Shaping a minibinder against a response regulator receiver domain

The surface covered by this binder was a helix rich in acidic side chains, with exposed phenylalanine and methionine at its middle and loops alongside. It belongs to a response regulator receiver domain-containing protein from Chitinophagaceae.

Target sequence: MISKHTILYAEDDIDDVFMVKEAFEKHDHIEVVHAFNGWEALQILNKMHSNDVLPCLLILDINMPVMDGKEALAKVRNNQHLKSIPIVLFSTSNSISDQFFAQQWSVELITKPLNYNDLEGIAREFVSRCNFEINQLKQST

The starting design, a 75-residue minibinder, met that surface with its first two helices.

Starting sequence: SLLRAIIEALKRIIKIARDSGDRELSDRLMYLLLQVKNYERAGSTDRAEYDRMVREFAELYNEVAERYGEALAQQ

This is the structural model for those sequences.
């Protein structure tokens, strides 16, 4: 119970933010941190990195104002300090172009809406993609 | 709109049920929220589904009011 992990969720639809955060209420060891768009997500990532921590998962909606999820993904992957963060794209669209983009960057695309009957299904979808060891590798050297 | 008002009310009463430890009720409320949000997002015009969701909301709201009326009145 001492360590907490962070999932960073970039999303402009506050109803979706509410639902994802509620899905994790049972997961005391996980904190869901919200960014309104890709630009805010990058600011949060840089701030976390300055404190020697990274999130165990970055969830990016594709369609967001200011900076969308595709641009944010590219910026994270091109940053040597952030590139190890697991990323999932989370979108209302399952277009061929979005699937192709996800494949090109070796990230998974999860389509909204999630067809789960309960909150645990939503949480399980994202928890399985977390790297809970992400901050421990920095300490081995 | 009525669906937007239902979504906002659901968020509030979900928190009441969660804060009270009523997991079974909070799960039912969350499932309805997901259905209403998906209906709104799709721009659906399915009247039967709309009427069903409104009816279920009224039933669940009354259930929250019966169990947690004081918490509900604080809003």

Nothing here was measured in a laboratory: all structures and effects on binding are computed predictions. A script chose the replacements, each time editing the best design so far.

1. With K37->P/E40->M, computed binding went down sharply. K37, on the binder's second helix, had formed salt bridges with target D13 and D15, while binder E40 sat near the like charge of D15. The variant could not be placed reliably. Proline removes the positive charge and tends to break helices, which probably outweighed any relief of repulsion.

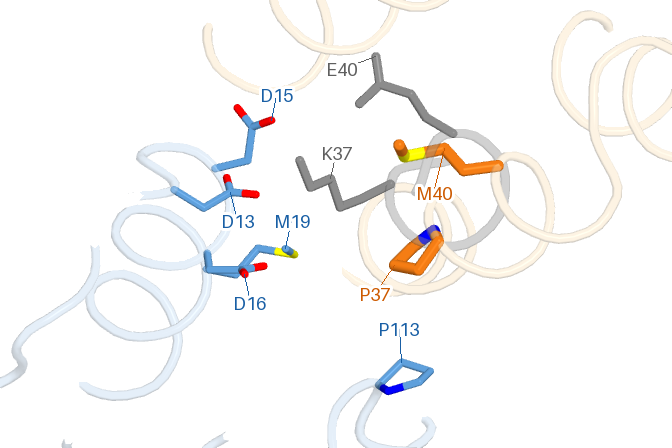
K37->P/E40->M overlaid on the earlier pose, with old side chains gray, new ones orange, and target residues including D13, D15 and M19 blue. In every panel, a dashed line is a polar contact in that particular model; the description keeps to bonds found in a majority of the models.

2. R4->W was predicted to bind much worse. The first-helix arginine had paired with target D15, whereas tryptophan found no lasting partner, suggesting that charge mattered more here than bulk.

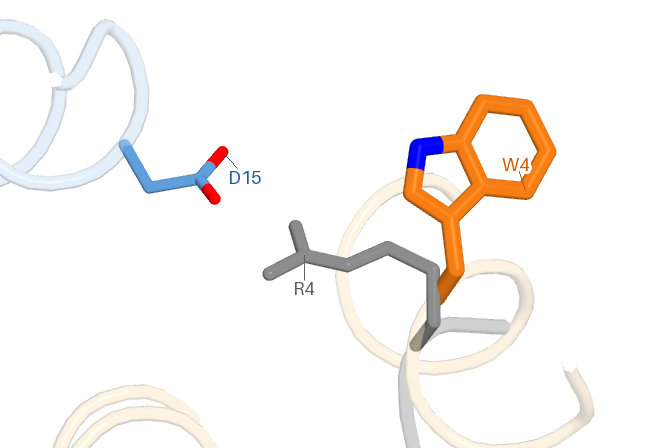
R4->W beside target D15.

3. N38->I was expected to reduce affinity greatly. The second-helix asparagine had rested against P113 in a target loop, and with isoleucine the binder's position became uncertain. A branched, nonpolar side chain may fit poorly beside this loop.

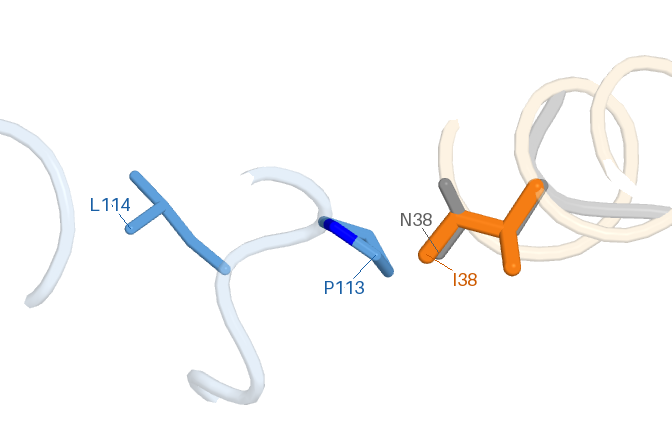
N38->I overlaid on the earlier pose, near target P113 and L114.

4. The modelled interface deteriorated with L33->F/R41->Q. On the second helix, F33 kept leucine's contact with target F18 but exchanged M19 for D15. Q41 only grazed target D13, giving up arginine's salt bridge to D16, and binder K37 switched from target D15 to D16. The lost charge is a plausible cause, though the replacements were not tested separately.

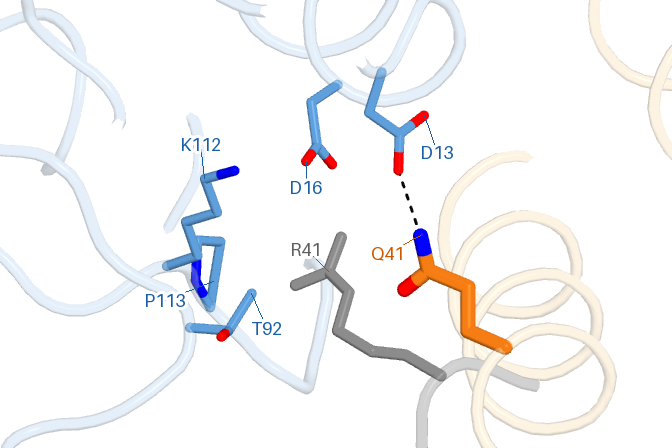
R41->Q among target D13, D16 and T92.

5. K11->Y was expected to be a far weaker binder. The first-helix lysine had both lain against target F18 and paired with D15. Tyrosine cannot supply that charge, which may be why no dependable binding arrangement emerged.

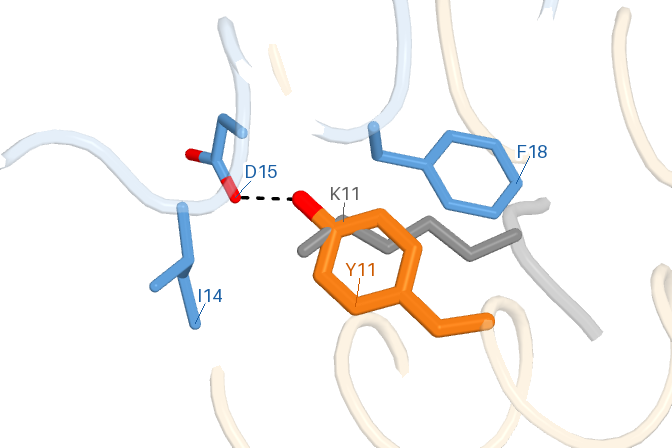
K11->Y with target I14, D15 and F18.

6. Computed binding fell steeply for K15->M/L33->Y. Binder K15 had paired with target E22, and binder L33 had covered target F18 and M19. The new complex was too uncertain to interpret, but removing a charge or bringing a hydroxyl onto a greasy patch could each be costly.

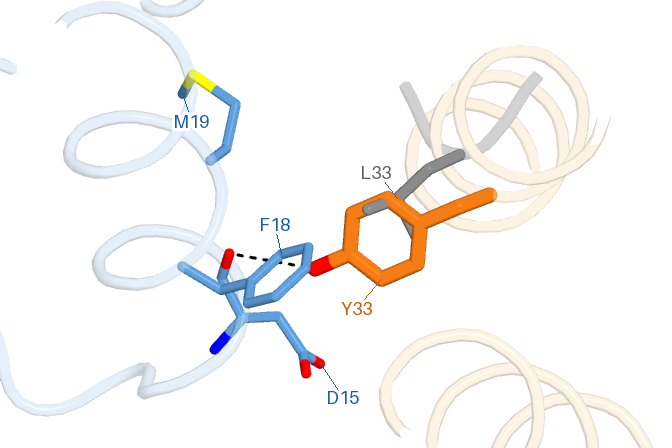
L33->Y with target D15, F18 and M19.

7. E8->R/R18->L was predicted to bind far worse. These first-helix replacements removed an acid near target D15, but also the arginine paired with target E22. The binder found no convincing placement, so any benefit at position 8 was apparently insufficient.

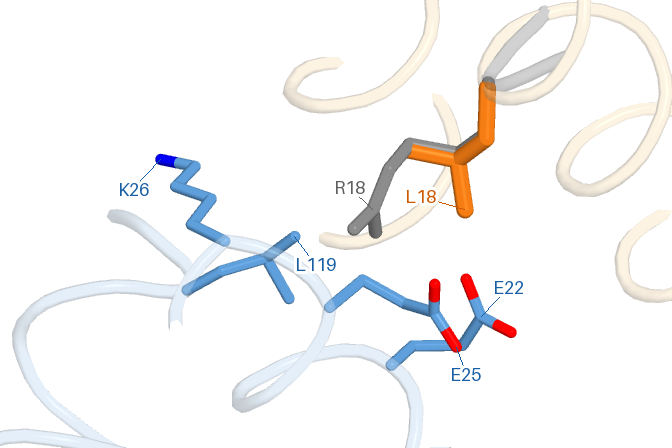
R18->L overlaid on the earlier pose, near target E22, E25 and K26.

8. A large drop in affinity was expected from R41->E. Arginine had paired with target D16 and touched T92, and the variant had no well-defined docking. Repulsion is the likely reason, since the replacement would put an acid among the target's own.

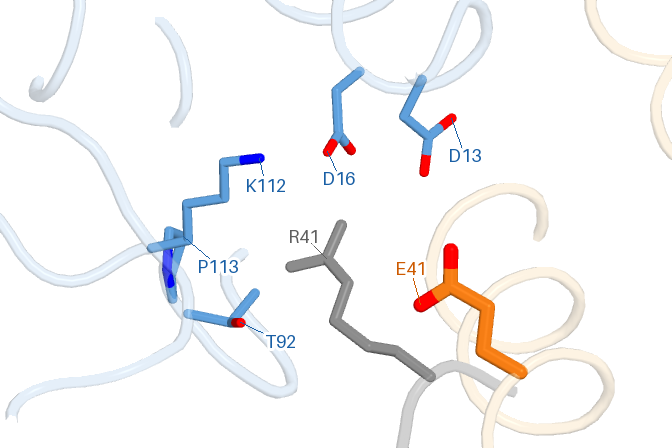
R41->E among target D13, D16 and T92.

9. With L34->F, the modelled interface improved. The second-helix leucine had touched target M19, while the larger ring also reached N115, Y116 and L119, apparently filling a largely nonpolar space. Binder D27 gained a hydrogen bond to target Y116 and binder R41 a salt bridge to target D13, although binder K15 let go of target E22. F34 was carried forward.

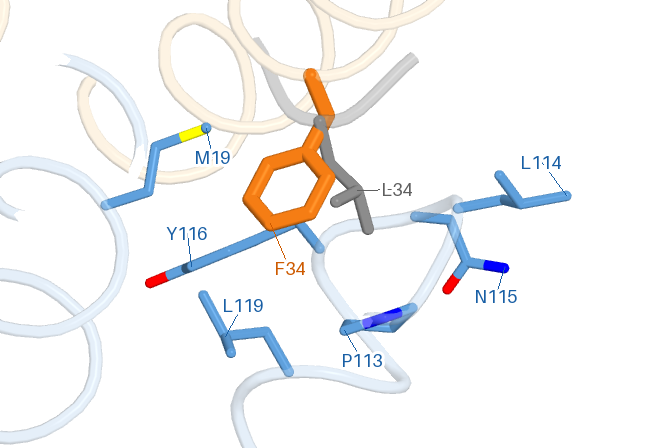
L34->F with target M19, N115, Y116 and L119.

10. I7->F/R18->L sent computed binding down sharply. On the first helix, F7 pressed against target D15, which isoleucine had only brushed, and L18 touched target E25 without replacing arginine's bridge to E22. Binder K15 regained target E22, but binder K11 lost its bridge to target D15. Nonpolar contact seems a poor substitute for charge pairing on these acids.

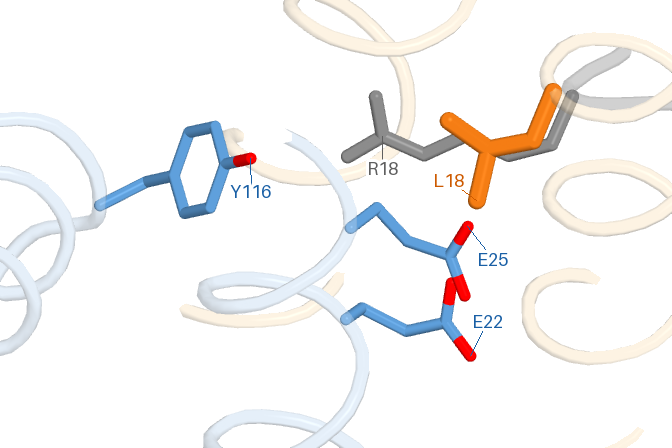
R18->L near target E22, E25 and Y116.

11. The modelled interface deteriorated badly with D27->L/E40->K. On the second helix, D27's hydrogen bond to target Y116 gave way to leucine contacts with target M19 and E22, while K40 found no consistent partner. The whole binder shifted, and its R4 lost target D15. Leucine may have favored a different seating at the expense of existing contacts.

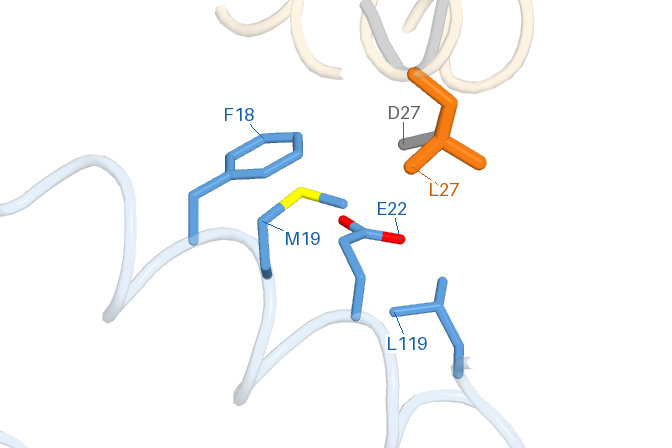
D27->L near target F18, M19 and E22, with the old binder overlaid on the new pose.

12. D27->Y/L33->S was expected to be a much weaker binder. It removed the aspartate bonded to target Y116 and the leucine covering target F18 and M19, leaving no trustworthy model of the complex. Small, polar serine would probably cover that patch poorly, though either replacement could be responsible.

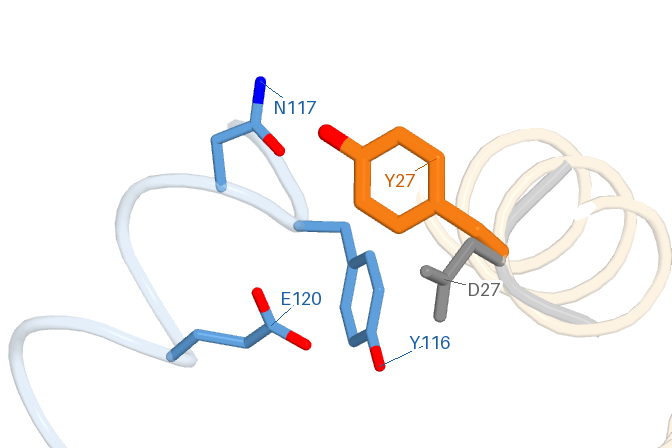
D27->Y overlaid on the earlier pose, near target Y116, N117 and E120.

13. R4->E/R41->Q was predicted to bind much worse. Between them, the arginines had engaged target D13, D15 and D16. Reversing one charge and erasing the other probably undermined attraction to this cluster, and the binder's placement was unresolved.

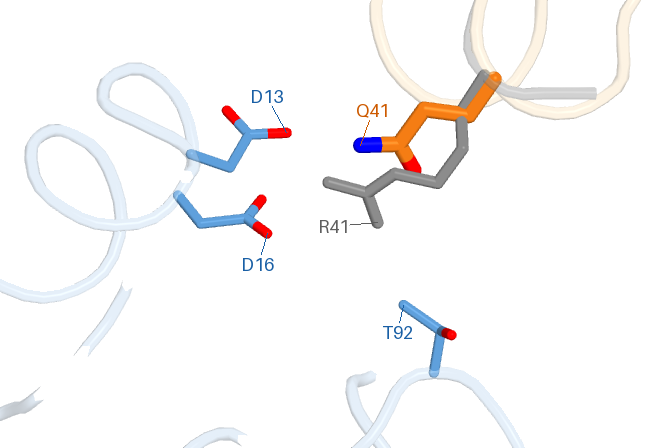
R41->Q overlaid on the earlier pose, near target D13, D16 and T92.

14. For F34->M/R41->T, computed binding dropped a long way. Of the ring's target partners, methionine kept only M19, and threonine made no lasting contact in place of the bridges to target D13 and D16. Binder D27 and M30 also lost target Y116, so both packing and charge pairing appear to have suffered.

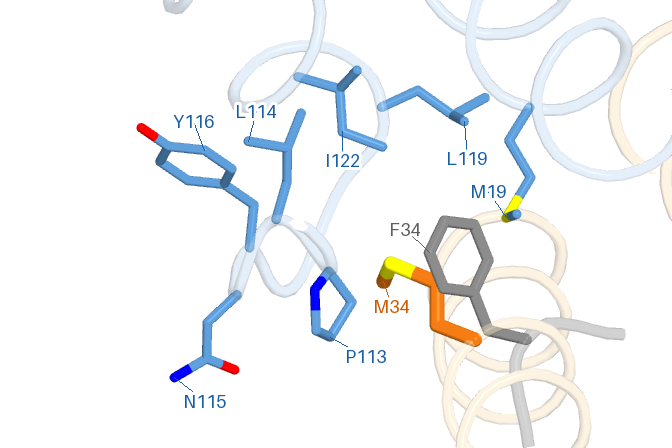
F34->M with target M19, N115, Y116 and L119.

15. L33->M/N38->F was expected to reduce affinity substantially. M33 kept leucine's contacts with target F18 and M19. F38 still touched target L114 but lacked asparagine's hydrogen bond to its backbone, and binder D27 lost its bond to target Y116. Crowding at the loop is possible, but these modest changes do not clearly explain so large a decline.

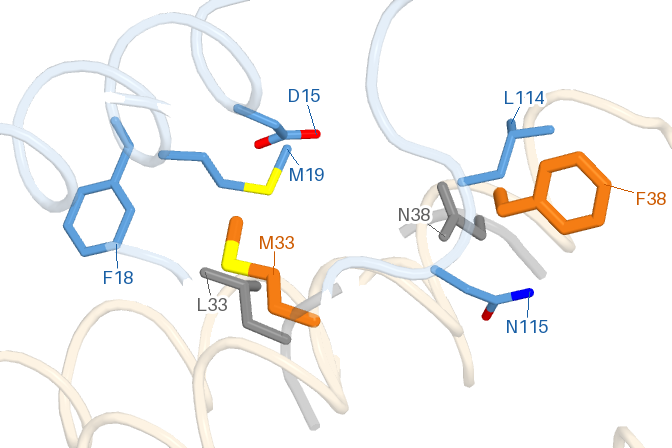
L33->M/N38->F with target F18, M19 and L114.

16. I7->V/R18->Y was predicted to bind far worse. Binder I7 had scarcely reached target D15, whereas binder R18 had paired with target E22. No reliable complex emerged. Losing the arginine is the likelier cause, although it was never replaced alone.

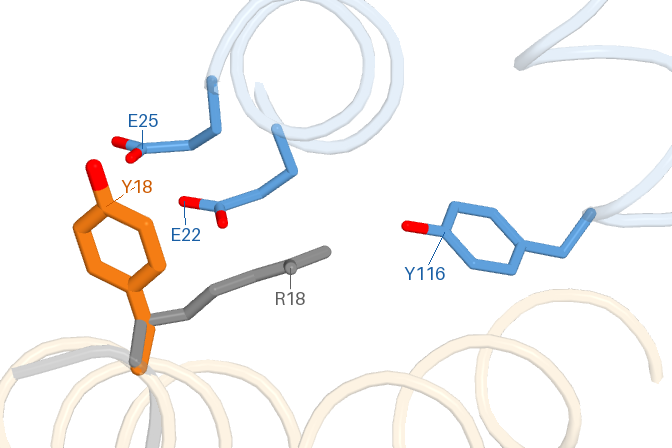
R18->Y overlaid on the earlier pose, near target E22, E25 and Y116.

17. Computed binding went up with K11->R/L33->F. R11 preserved lysine's salt bridge to target D15 and its contact with F18, while F33 lay against target D15 and F18 instead of F18 and M19. Binder E8 no longer sat close to target D15. The broader side chains may enclose F18 better, but neither can take sole credit. Both were kept, and the result hints that R41->Q was the liability in variant 4.

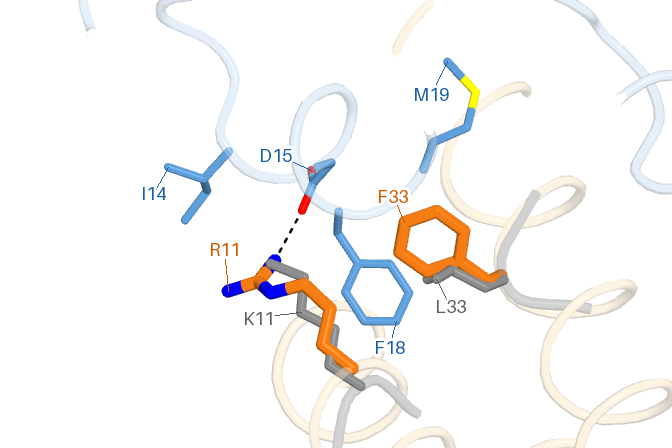
K11->R/L33->F with target I14, D15, F18 and M19.

18. S26->Y/Y31->R was expected to enhance affinity. On the second helix, serine had lacked a regular partner, but Y26 hydrogen-bonded to target E22 and leaned on Y116. R31 retained contact with target Y116 while giving up the old tyrosine's hydrogen bond to N117. The longer reach at position 26 is a plausible explanation, though it was not isolated. Both replacements joined the best design so far.

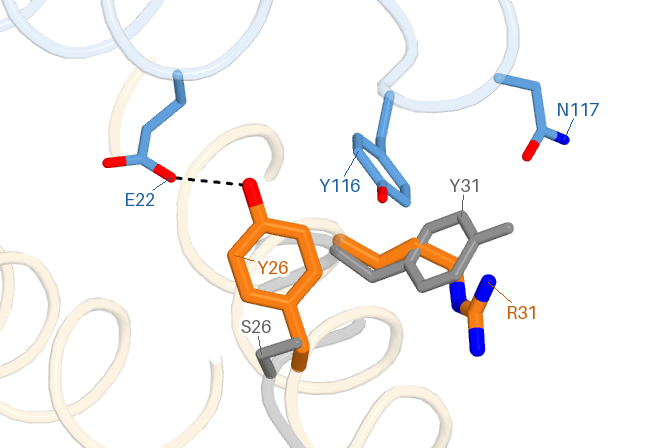
S26->Y/Y31->R with target E22, Y116 and N117.

19. N38->A left computed binding essentially unchanged. Alanine lost the hydrogen bond to the backbone of target L114 and formed no stable contact of its own. That bond therefore seems dispensable, and the earlier trouble with isoleucine and phenylalanine more likely reflected shape or bulk. N38 stayed.

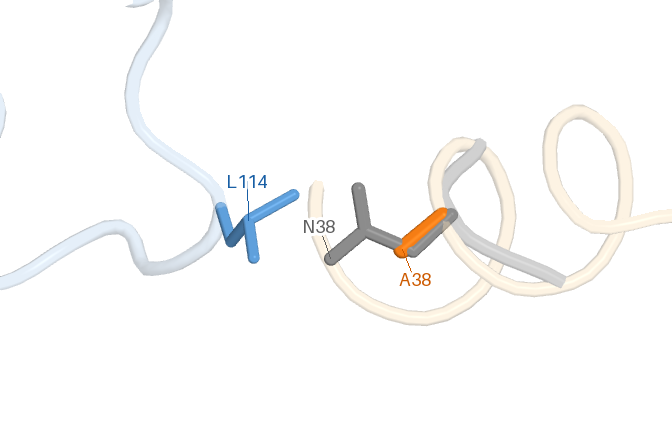
N38->A beside target L114.

The best design overall carried K11->R/S26->Y/Y31->R/L33->F/L34->F. It was predicted to bind far better than the start, with a confidently modelled interface.

Final sequence: SLLRAIIEALRRIIKIARDSGDRELYDRLMRLFFQVKNYERAGSTDRAEYDRMVREFAELYNEVAERYGEALAQQ

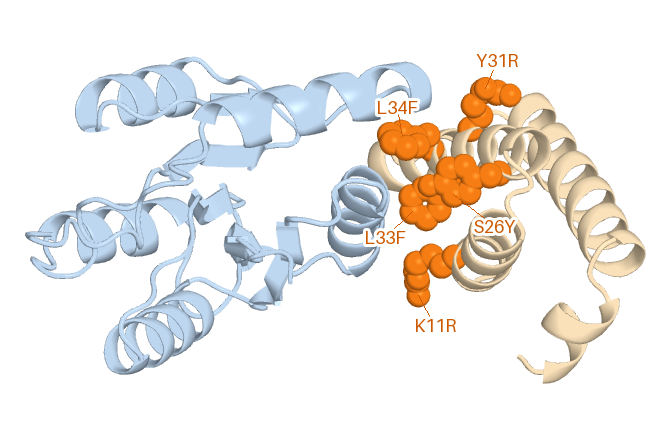
The final complex, with the target pale blue, the binder pale orange and side chains changed from the start as orange spheres.

The predictions for this target favored positive charges around an aromatic center. Binder R4, R11, K37 and R41 met the target's D13, D15 and D16, while binder R18 met target E22 and E25. Between them, binder F33 and I14 covered target F18, and binder F34 spanned target M19, Y116 and L119. That ring at position 34 was the only replacement to raise computed binding on its own. Around target Y116 and E22, the favored arrangement combined hydrogen bonds from binder Y26 and D27 with packing from M30 and R31.

The predictions disfavored variants that put neutral or acidic residues at binder positions 4, 11, 18, 37 or 41, placed proline in the second helix, or replaced D27 with a bulky residue, although much of that evidence came from paired replacements. At binder position 38, beside the target's loop, they favored keeping the side chain small, as asparagine or alanine.